How can a binder cover the oily patches of a largely helical surface while also satisfying the charged side chains among them? That is the problem posed by this site on a DUF4404 family protein from a Bacteroidota bacterium, and the binder here is a nanobody. Every structure and binding effect below is computed, not measured.

Target sequence: MLDKLTQLEDEVRSCNLPEFQKQELMIHIDNLRTELISSEEHSNPVKNAFNKLRLAVLEFEKDHPTLTKNVNEISTMLSNMGI

Starting nanobody: QVQLQESGGGLVQAGGSLRLSCAASGSILSDDIAGWYRQAPGKEREFVAGITDDGGAKYADSVKGRFTISRDNAKNTVYLQMNSLKPEDTAVYYCAVPIRRRGRLYSVSDDENNYWGQGTQVTVSS

The predicted pose of the binder on its target:
Amino acid sequence: MLDKLTQLEDEVRSCNLPEFQKQELMIHIDNLRTELISSEEHSNPVKNAFNKLRLAVLEFEKDHPTLTKNVNEISTMLSNMGI
Amino acid sequence: QVQLQESGGGLVQAGGSLRLSCAASGSILSDDIAGWYRQAPGKEREFVAGITDDGGAKYADSVKGRFTISRDNAKNTVYLQMNSLKPEDTAVYYCAVPIRRRGRLYSVSDDENNYWGQGTQVTVSS
């Protein structure tokens, strides 16, 4: 899971997005990482953090479909963890 | 529509501090980043700091550890506390909030993807 978040973070840094939108995505990735590390028994904070990331990525779905693909993979991994 | 008004700029000596404020009219959406860009003479406008509604923050490398962004949602206001100011921080500082477009960007330009304030001048003398 954490390796996949780093992969998504690297893709966001390299993709052609306006800077403010890149920084917003980075904040959401950081928040999700923090909840995953700190919250083994608390699925709702992880779900909330992931949902913010997912919604932000949807703004760029047509221009950056690999961001959506990576977010969908994270969704599957969270589902496999019972989240 | 979002309207943004900056205040708190001025002249300060190197090593000094200033606190910028950005008052927003209209609604700041949940999960919206808001923040600050700056533009020095002869340079392009650059990102300085951004904060989301839940308080997550990011900073340009050049200001990390010296600047702190915060927001007061009840007052619909975003702040930038600037400490240990350097002459290189001299610029017009602009408050910004993204224009939201579902599924599609029309441009990768920062200028075309944000609502902007009119700016406040910060001048740091040596």
């Amino acid at each position: 899971m954490l390796d996949k978040l780093t992969q998504l973070e690297d893709e966001v840094r390299s993709c052609n997005l306006p800077e403010f939108q890149k920084q917003e995505l980075m904040i959401h990735i950081d928040n999700l990482r923090t909840e995953l590390i700190s919250s083994e028994e608390h699925s709702n904070p992880v779900k909330n953090a992931f949902n913010k990331l997912r919604l932000a990525v949807l703004e760029f779905e047509k221009d950056h479909p690999t961001l959506t693909k990576n977010v969908n993979e994270i969704s599957t991994m969270l589902s496999n963890m019972g989240i | 529509q979002v309207q943004l008004q900056e205040s708190g700029g001025g002249l300060v000596q190197a090593g000094g501090s200033l606190r910028l404020s950005c008052a927003a009219s209209g609604s700041i959406l949940s999960d919206d980043i808001a923040g600050w860009y700056r533009q020095a003479p002869g340079k392009e406008r650059e990102f300085v700091a951004g904060i989301t509604d839940d308080g997550g923050a990011k900073y340009a490398d050049s200001v990390k550890g010296r600047f702190t962004i915060s927001r007061d949602n009840a007052k619909n206001t975003v702040y930038l506390q600037m400490n240990s100011l350097k002459p290189e921080d001299t610029a017009v500082y602009y408050c910004a909030v993204p224009i939201r477009r579902r599924g599609r960007l029309y441009s990768v330009s920062d200028d075309e993807n944000n609502y902007w304030g009119q700016g406040t001048q910060v001048t740091v003398s040596s």

Numbering runs sequentially along each chain rather than by an antibody scheme. Substitutions are always in the nanobody, and each design is built on and compared with the working design, the best up to that point.

What happens with K to R at position 58 in CDR2 and Y to R at position 106 in CDR3?

Prediction: The modelled interaction gets stronger, and both substitutions enter the working design. R58 keeps lysine's salt bridge to target D30 and its contact with M26 and I27. Its guanidinium group also hydrogen-bonds to target Q23, despite the nearby positive R13. Neither residue at 106 engages the target consistently, so position 58 is the likelier contributor, though it is not tested alone.

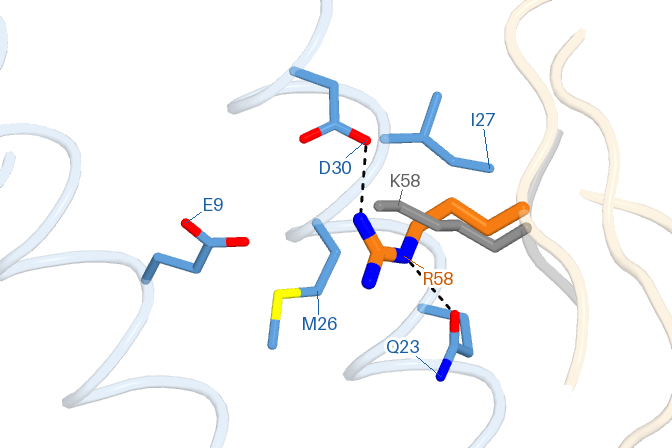
K to R at position 58 near target Q23, M26, I27 and D30, with the old side chain gray, the new one orange and target residues blue. These views use one predicted model apiece and draw its polar contacts as dashes; the text counts only contacts that most of the models share.

How about T to N at position 52 in CDR2, with R to H at position 104 in CDR3?

Prediction: The pair is predicted to be tolerated, without gain, and is not kept. Asparagine rests against target I27 as threonine does, while position 104 remains at the fringe of target D63.

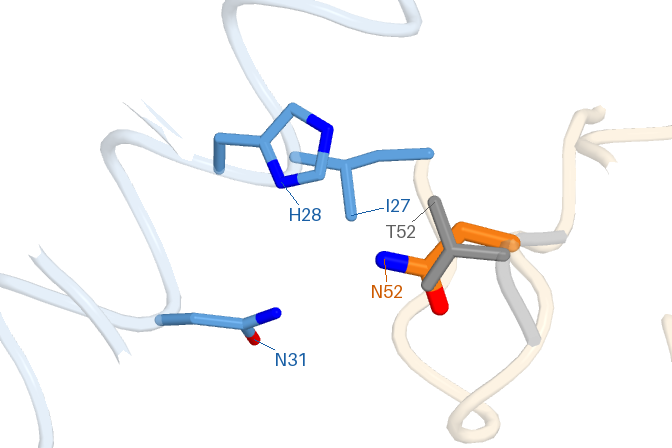
T to N at position 52, with target I27, H28 and N31.

What follows from R to A at position 58, R to Y at 102, V to T at 108 and N to D at 113?

Prediction: This design comes out far behind in the prediction. The nanobody docks differently, with CDR3's Y102 against target F50, L78 and I83. Alanine cannot reproduce the salt bridge to target D30, and positions 108 and 113 leave the target's N16 to P18 loop. No single substitution can be blamed.

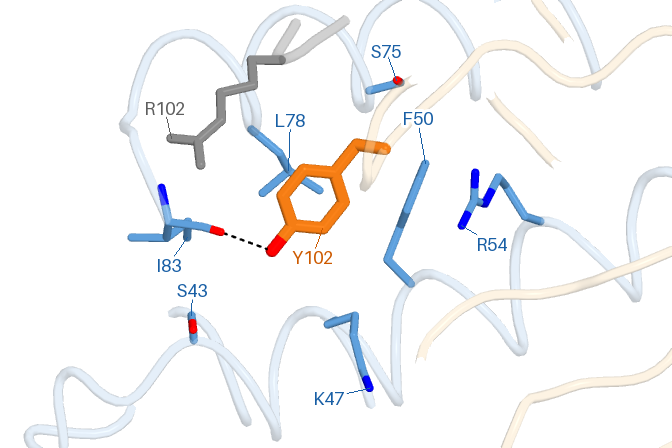
R to Y at position 102 near target F50, S75, L78 and I83, with the old binder laid onto the new pose.

Now take G to Y at position 50, R to N at 100, R to H at 104 and D to I at 110: what results?

Prediction: The modelled interaction gets much weaker, and no reliable complex emerges. In the working design, CDR2's G50 lies close to target F20 and I27, where a ring may not fit. The CDR3 substitutions also remove side chains that pair with target E24 and E59 (R100) and hydrogen-bond to the E19 backbone (D110).

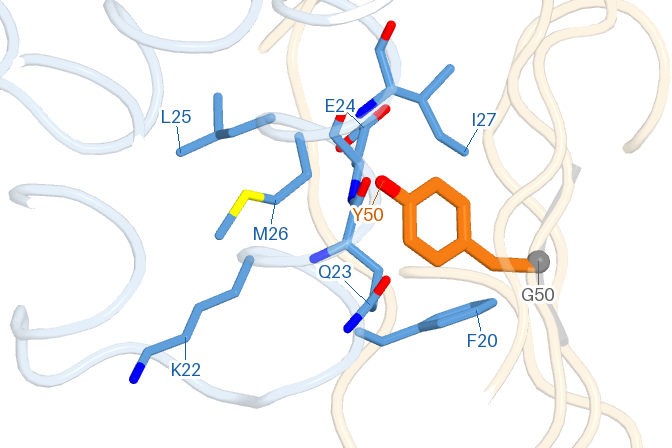
G to Y at position 50 near target F20, Q23 and I27, with the variant laid onto the earlier pose.

What does G to L at position 56 do on its own?

Prediction: It is predicted to be advantageous and joins the working design. This CDR2 glycine only grazes target I27 and N31, whereas leucine lies against both. Covering that part of the helix with a hydrophobic side chain plausibly explains the gain, even though the salt bridge from nanobody D53 to target K52 is lost.

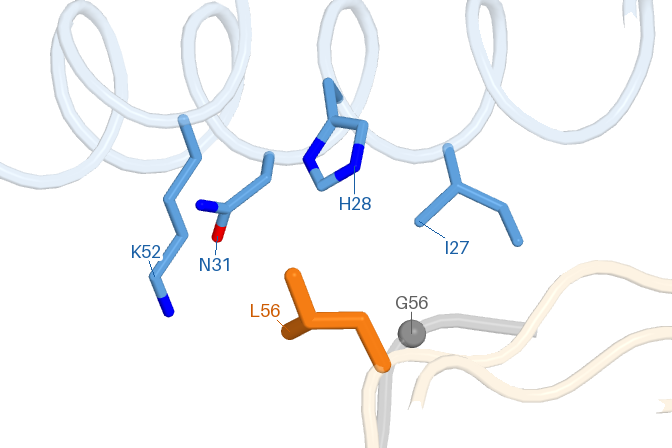
G to L at position 56, with target I27, H28, N31 and K52.

How does the nanobody fare with G to N at position 35, R to Y at 58, R to N at 102 and S to Q at 107?

Prediction: The set is predicted to be severely damaging, leaving the binding arrangement uncertain. Tyrosine cannot replace R58's charge pairing with target D30, and a side chain at CDR1 position 35 might crowd target F20. Both explanations are inferences from the working design.

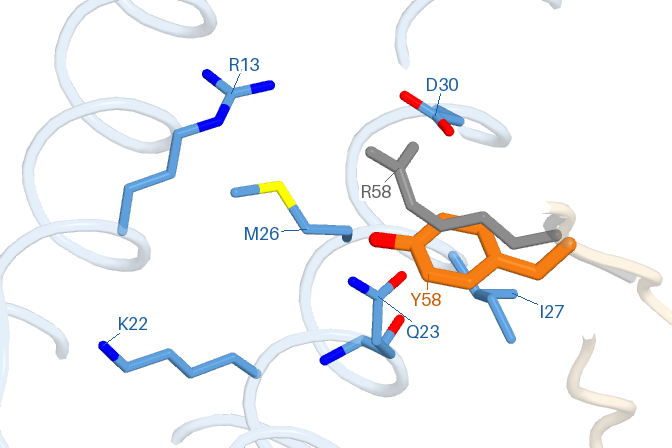
R to Y at position 58 near target Q23, M26, I27 and D30, with the variant laid onto the earlier pose.

What is the effect of I to L at position 99 and R to K at 101, both in CDR3?

Prediction: The design comes out behind in the prediction. I99 brushes target Q21 and R101 brushes E59, and their chemically similar replacements hold neither contact. Such faint contacts do little to explain the loss.

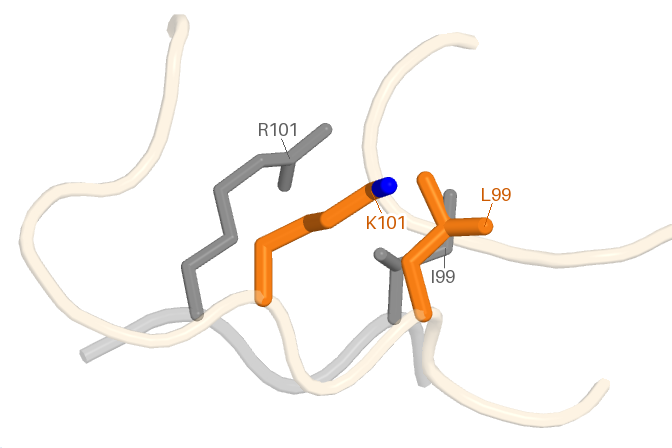
I to L at position 99 and R to K at 101, with no target residue close enough to draw.

Where do D to S at position 53, A to I at 96, L to T at 105 and D to N at 110 lead?

Prediction: The modelled interaction gets stronger, and all four pass into the working design. In CDR3, I96 presses against target F20, which alanine hardly reaches. T105 keeps leucine's contact with target P18, adds L17 and F60, and hydrogen-bonds through its backbone to D63. N110 preserves the hydrogen bonds to the E19 and F20 backbone without placing a negative charge beside E19. Position 53 stays off the target, and the credit belongs to the group.

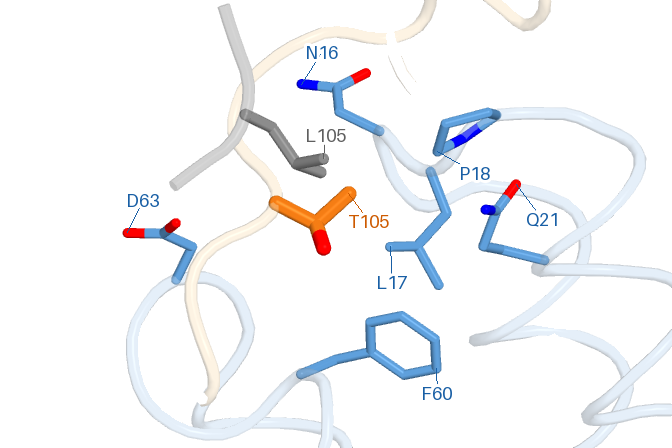
L to T at position 105, with target L17, P18, F60 and D63.

What about I to A at position 96, T to L at 105, R to Y at 106 and N to D at 110?

Prediction: These returns to the starting residues come out behind in the prediction. A96 scarcely reaches target F20, L105 loses L17, P18 and F60, and D110 drops the hydrogen bond to the F20 backbone. Tyrosine also forfeits the salt bridge that R106 by now makes with target D63. Since S53 remains, the result suggests that these CDR3 positions matter collectively.

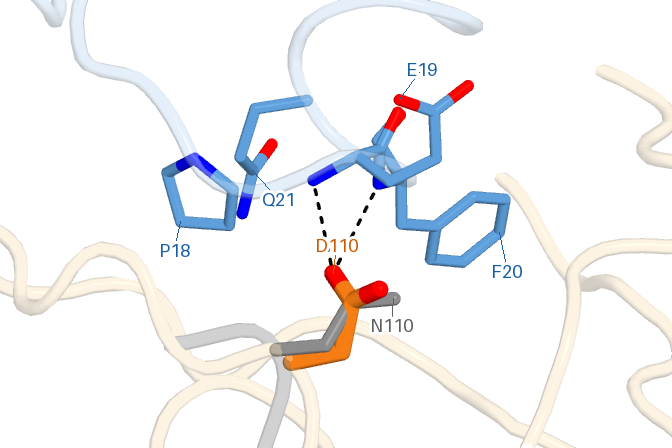
N to D at position 110, with target P18, E19, F20 and Q21.

In CDR1, what comes of D to N at position 32 and A to L at 34?

Prediction: The modelled interaction is about unchanged, so the working design stands. Asparagine removes a negative charge near target E24 but forms no lasting contact, and leucine, like alanine, only skims target F20.

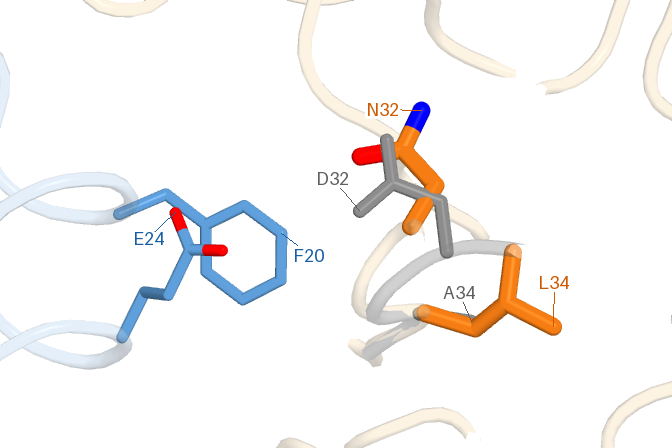
D to N at position 32 and A to L at 34, with target F20 and E24.

How do G to Y at position 35, G to N at 103, R to K at 106 and V to I at 108 play out?

Prediction: The design falls far behind in the prediction, and the nanobody shifts. Y35 reaches target F20 and Q23, but nanobody I33 and Y37 lose interactions with F20, suggesting that the new ring displaces them. N103 leaves the target's L58 to D63 stretch, K106 fails to keep the D63 salt bridge, and position 108 moves from target N16 to F60.

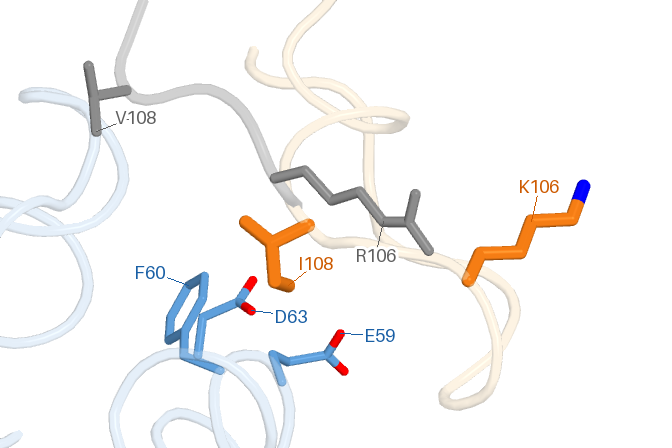
V to I at position 108 and R to K at 106 near target E59, F60 and D63, with the old binder laid onto the new pose.

What if the substitutions are T to R at position 52, R to G at 102, G to A at 103 and N to H at 110?

Prediction: Together they are predicted to be highly damaging, and the model cannot place the nanobody with confidence. Arginine may be too long beside target I27, and histidine may not reproduce N110's hydrogen bonds to the target backbone. Changing 102 and 103 could also reshape CDR3 alongside target K62.

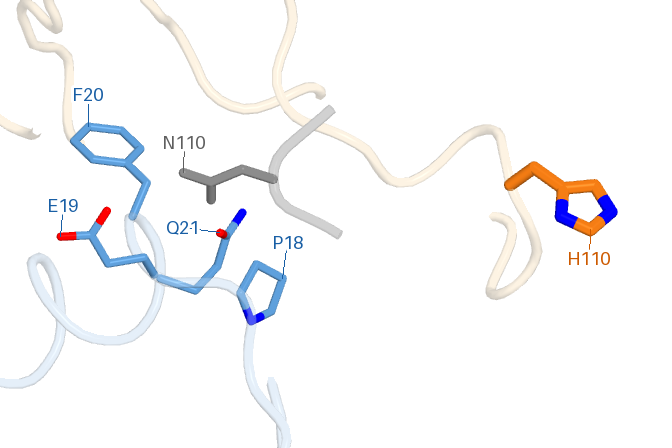
N to H at position 110 near target E19 and F20, with the variant laid onto the earlier pose.

Consider D to K at position 32, T to L at 52, R to E at 58 and G to W at 103: what happens?

Prediction: The modelled interaction becomes far weaker, with no dependable docking. Lysine could in principle complement target E24, but glutamate at 58 would face the equally negative target D30. Tryptophan also adds great bulk where G103 skirts the target. The individual effects cannot be separated.

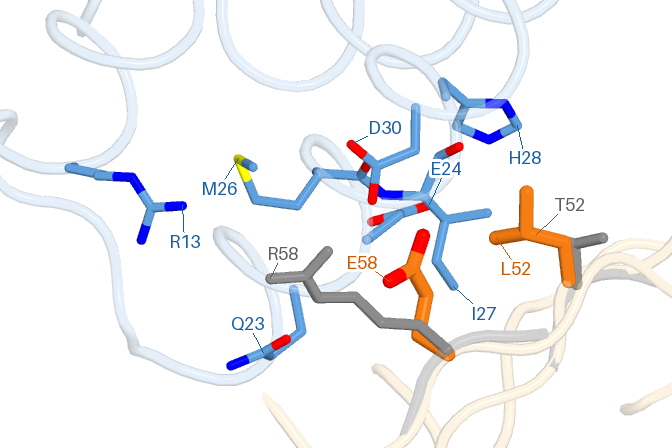
R to E at position 58 and T to L at 52 near target Q23, I27 and D30, with the variant laid onto the earlier pose.

What does D to E at position 111 bring?

Prediction: It is predicted to be tolerated but no better, and is left out. Neither acid holds a target contact at this CDR3 position, so the extra length probably has nothing to act on.

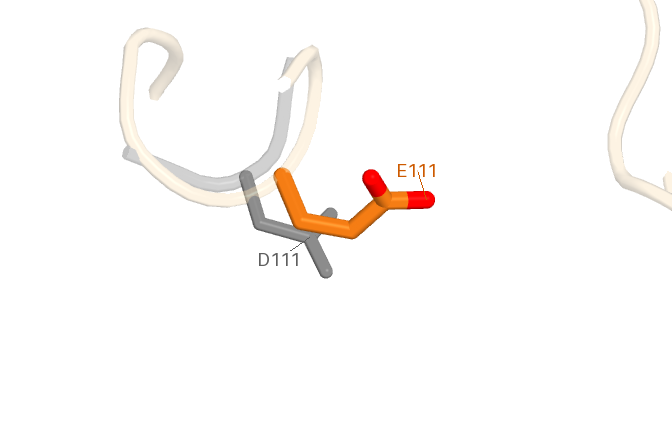
D to E at position 111, with no target residue close enough to draw.

How does the design respond to G to T at position 35 with L to I at 56?

Prediction: The pair comes out far behind, with no trustworthy predicted complex. Threonine may crowd target F20, consistent with the poor showing of every design that replaces G35. Isoleucine, branching nearer the backbone than leucine, might instead fit poorly against target I27 and N31.

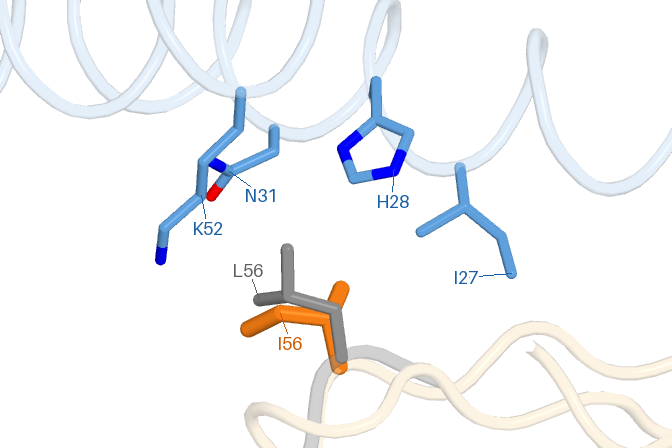
L to I at position 56 near target I27 and N31, with the variant laid onto the earlier pose.

And what of A to L at position 34 by itself?

Prediction: The modelled interaction holds about level, and alanine stays. Leucine again makes only glancing contact with target F20, so its added bulk apparently buys no useful packing.

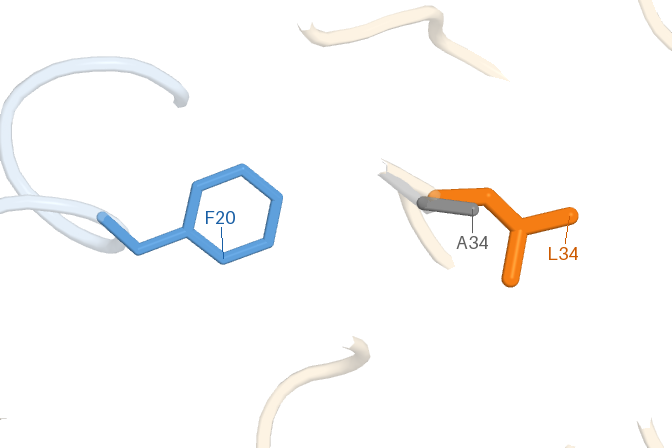
A to L at position 34, with target F20.

The best design overall comes out far ahead of the starting nanobody in the prediction and has a confidently modelled interface. It carries S53, L56, R58, I96, T105, R106 and N110.

Final nanobody: QVQLQESGGGLVQAGGSLRLSCAASGSILSDDIAGWYRQAPGKEREFVAGITSDGLARYADSVKGRFTISRDNAKNTVYLQMNSLKPEDTAVYYCIVPIRRRGRTRSVSNDENNYWGQGTQVTVSS

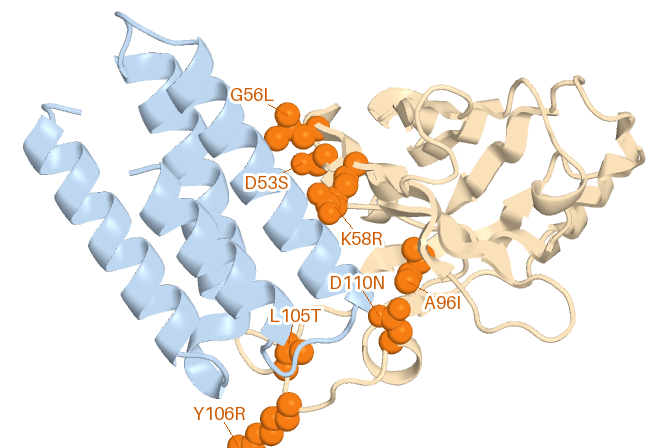
The whole final complex, with the target pale blue, the binder pale orange and side chains that differ from the start as orange spheres.

For this target, the predictions favor hydrophobic cover around F20, supplied by nanobody I33, Y37, F47, I96 and P98. At target I27 they favor leucine at 56 beside a modest side chain, such as threonine or asparagine, at 52. The target's acids suit arginines: R58 for D30, R100 for E24, and R104 and R106 for D63, while nanobody D54 pairs with target K52. Compact polar residues appear to suit the remaining surface, with T105 against target L17, P18 and F60, and N110 bonding to the E19 and F20 backbone.

The predictions argue against replacing G35 or G103, or removing the positive charge at 58, although each of these changes appears only alongside other substitutions. Extra bulk at 34 or extra length at 111 offers no predicted benefit.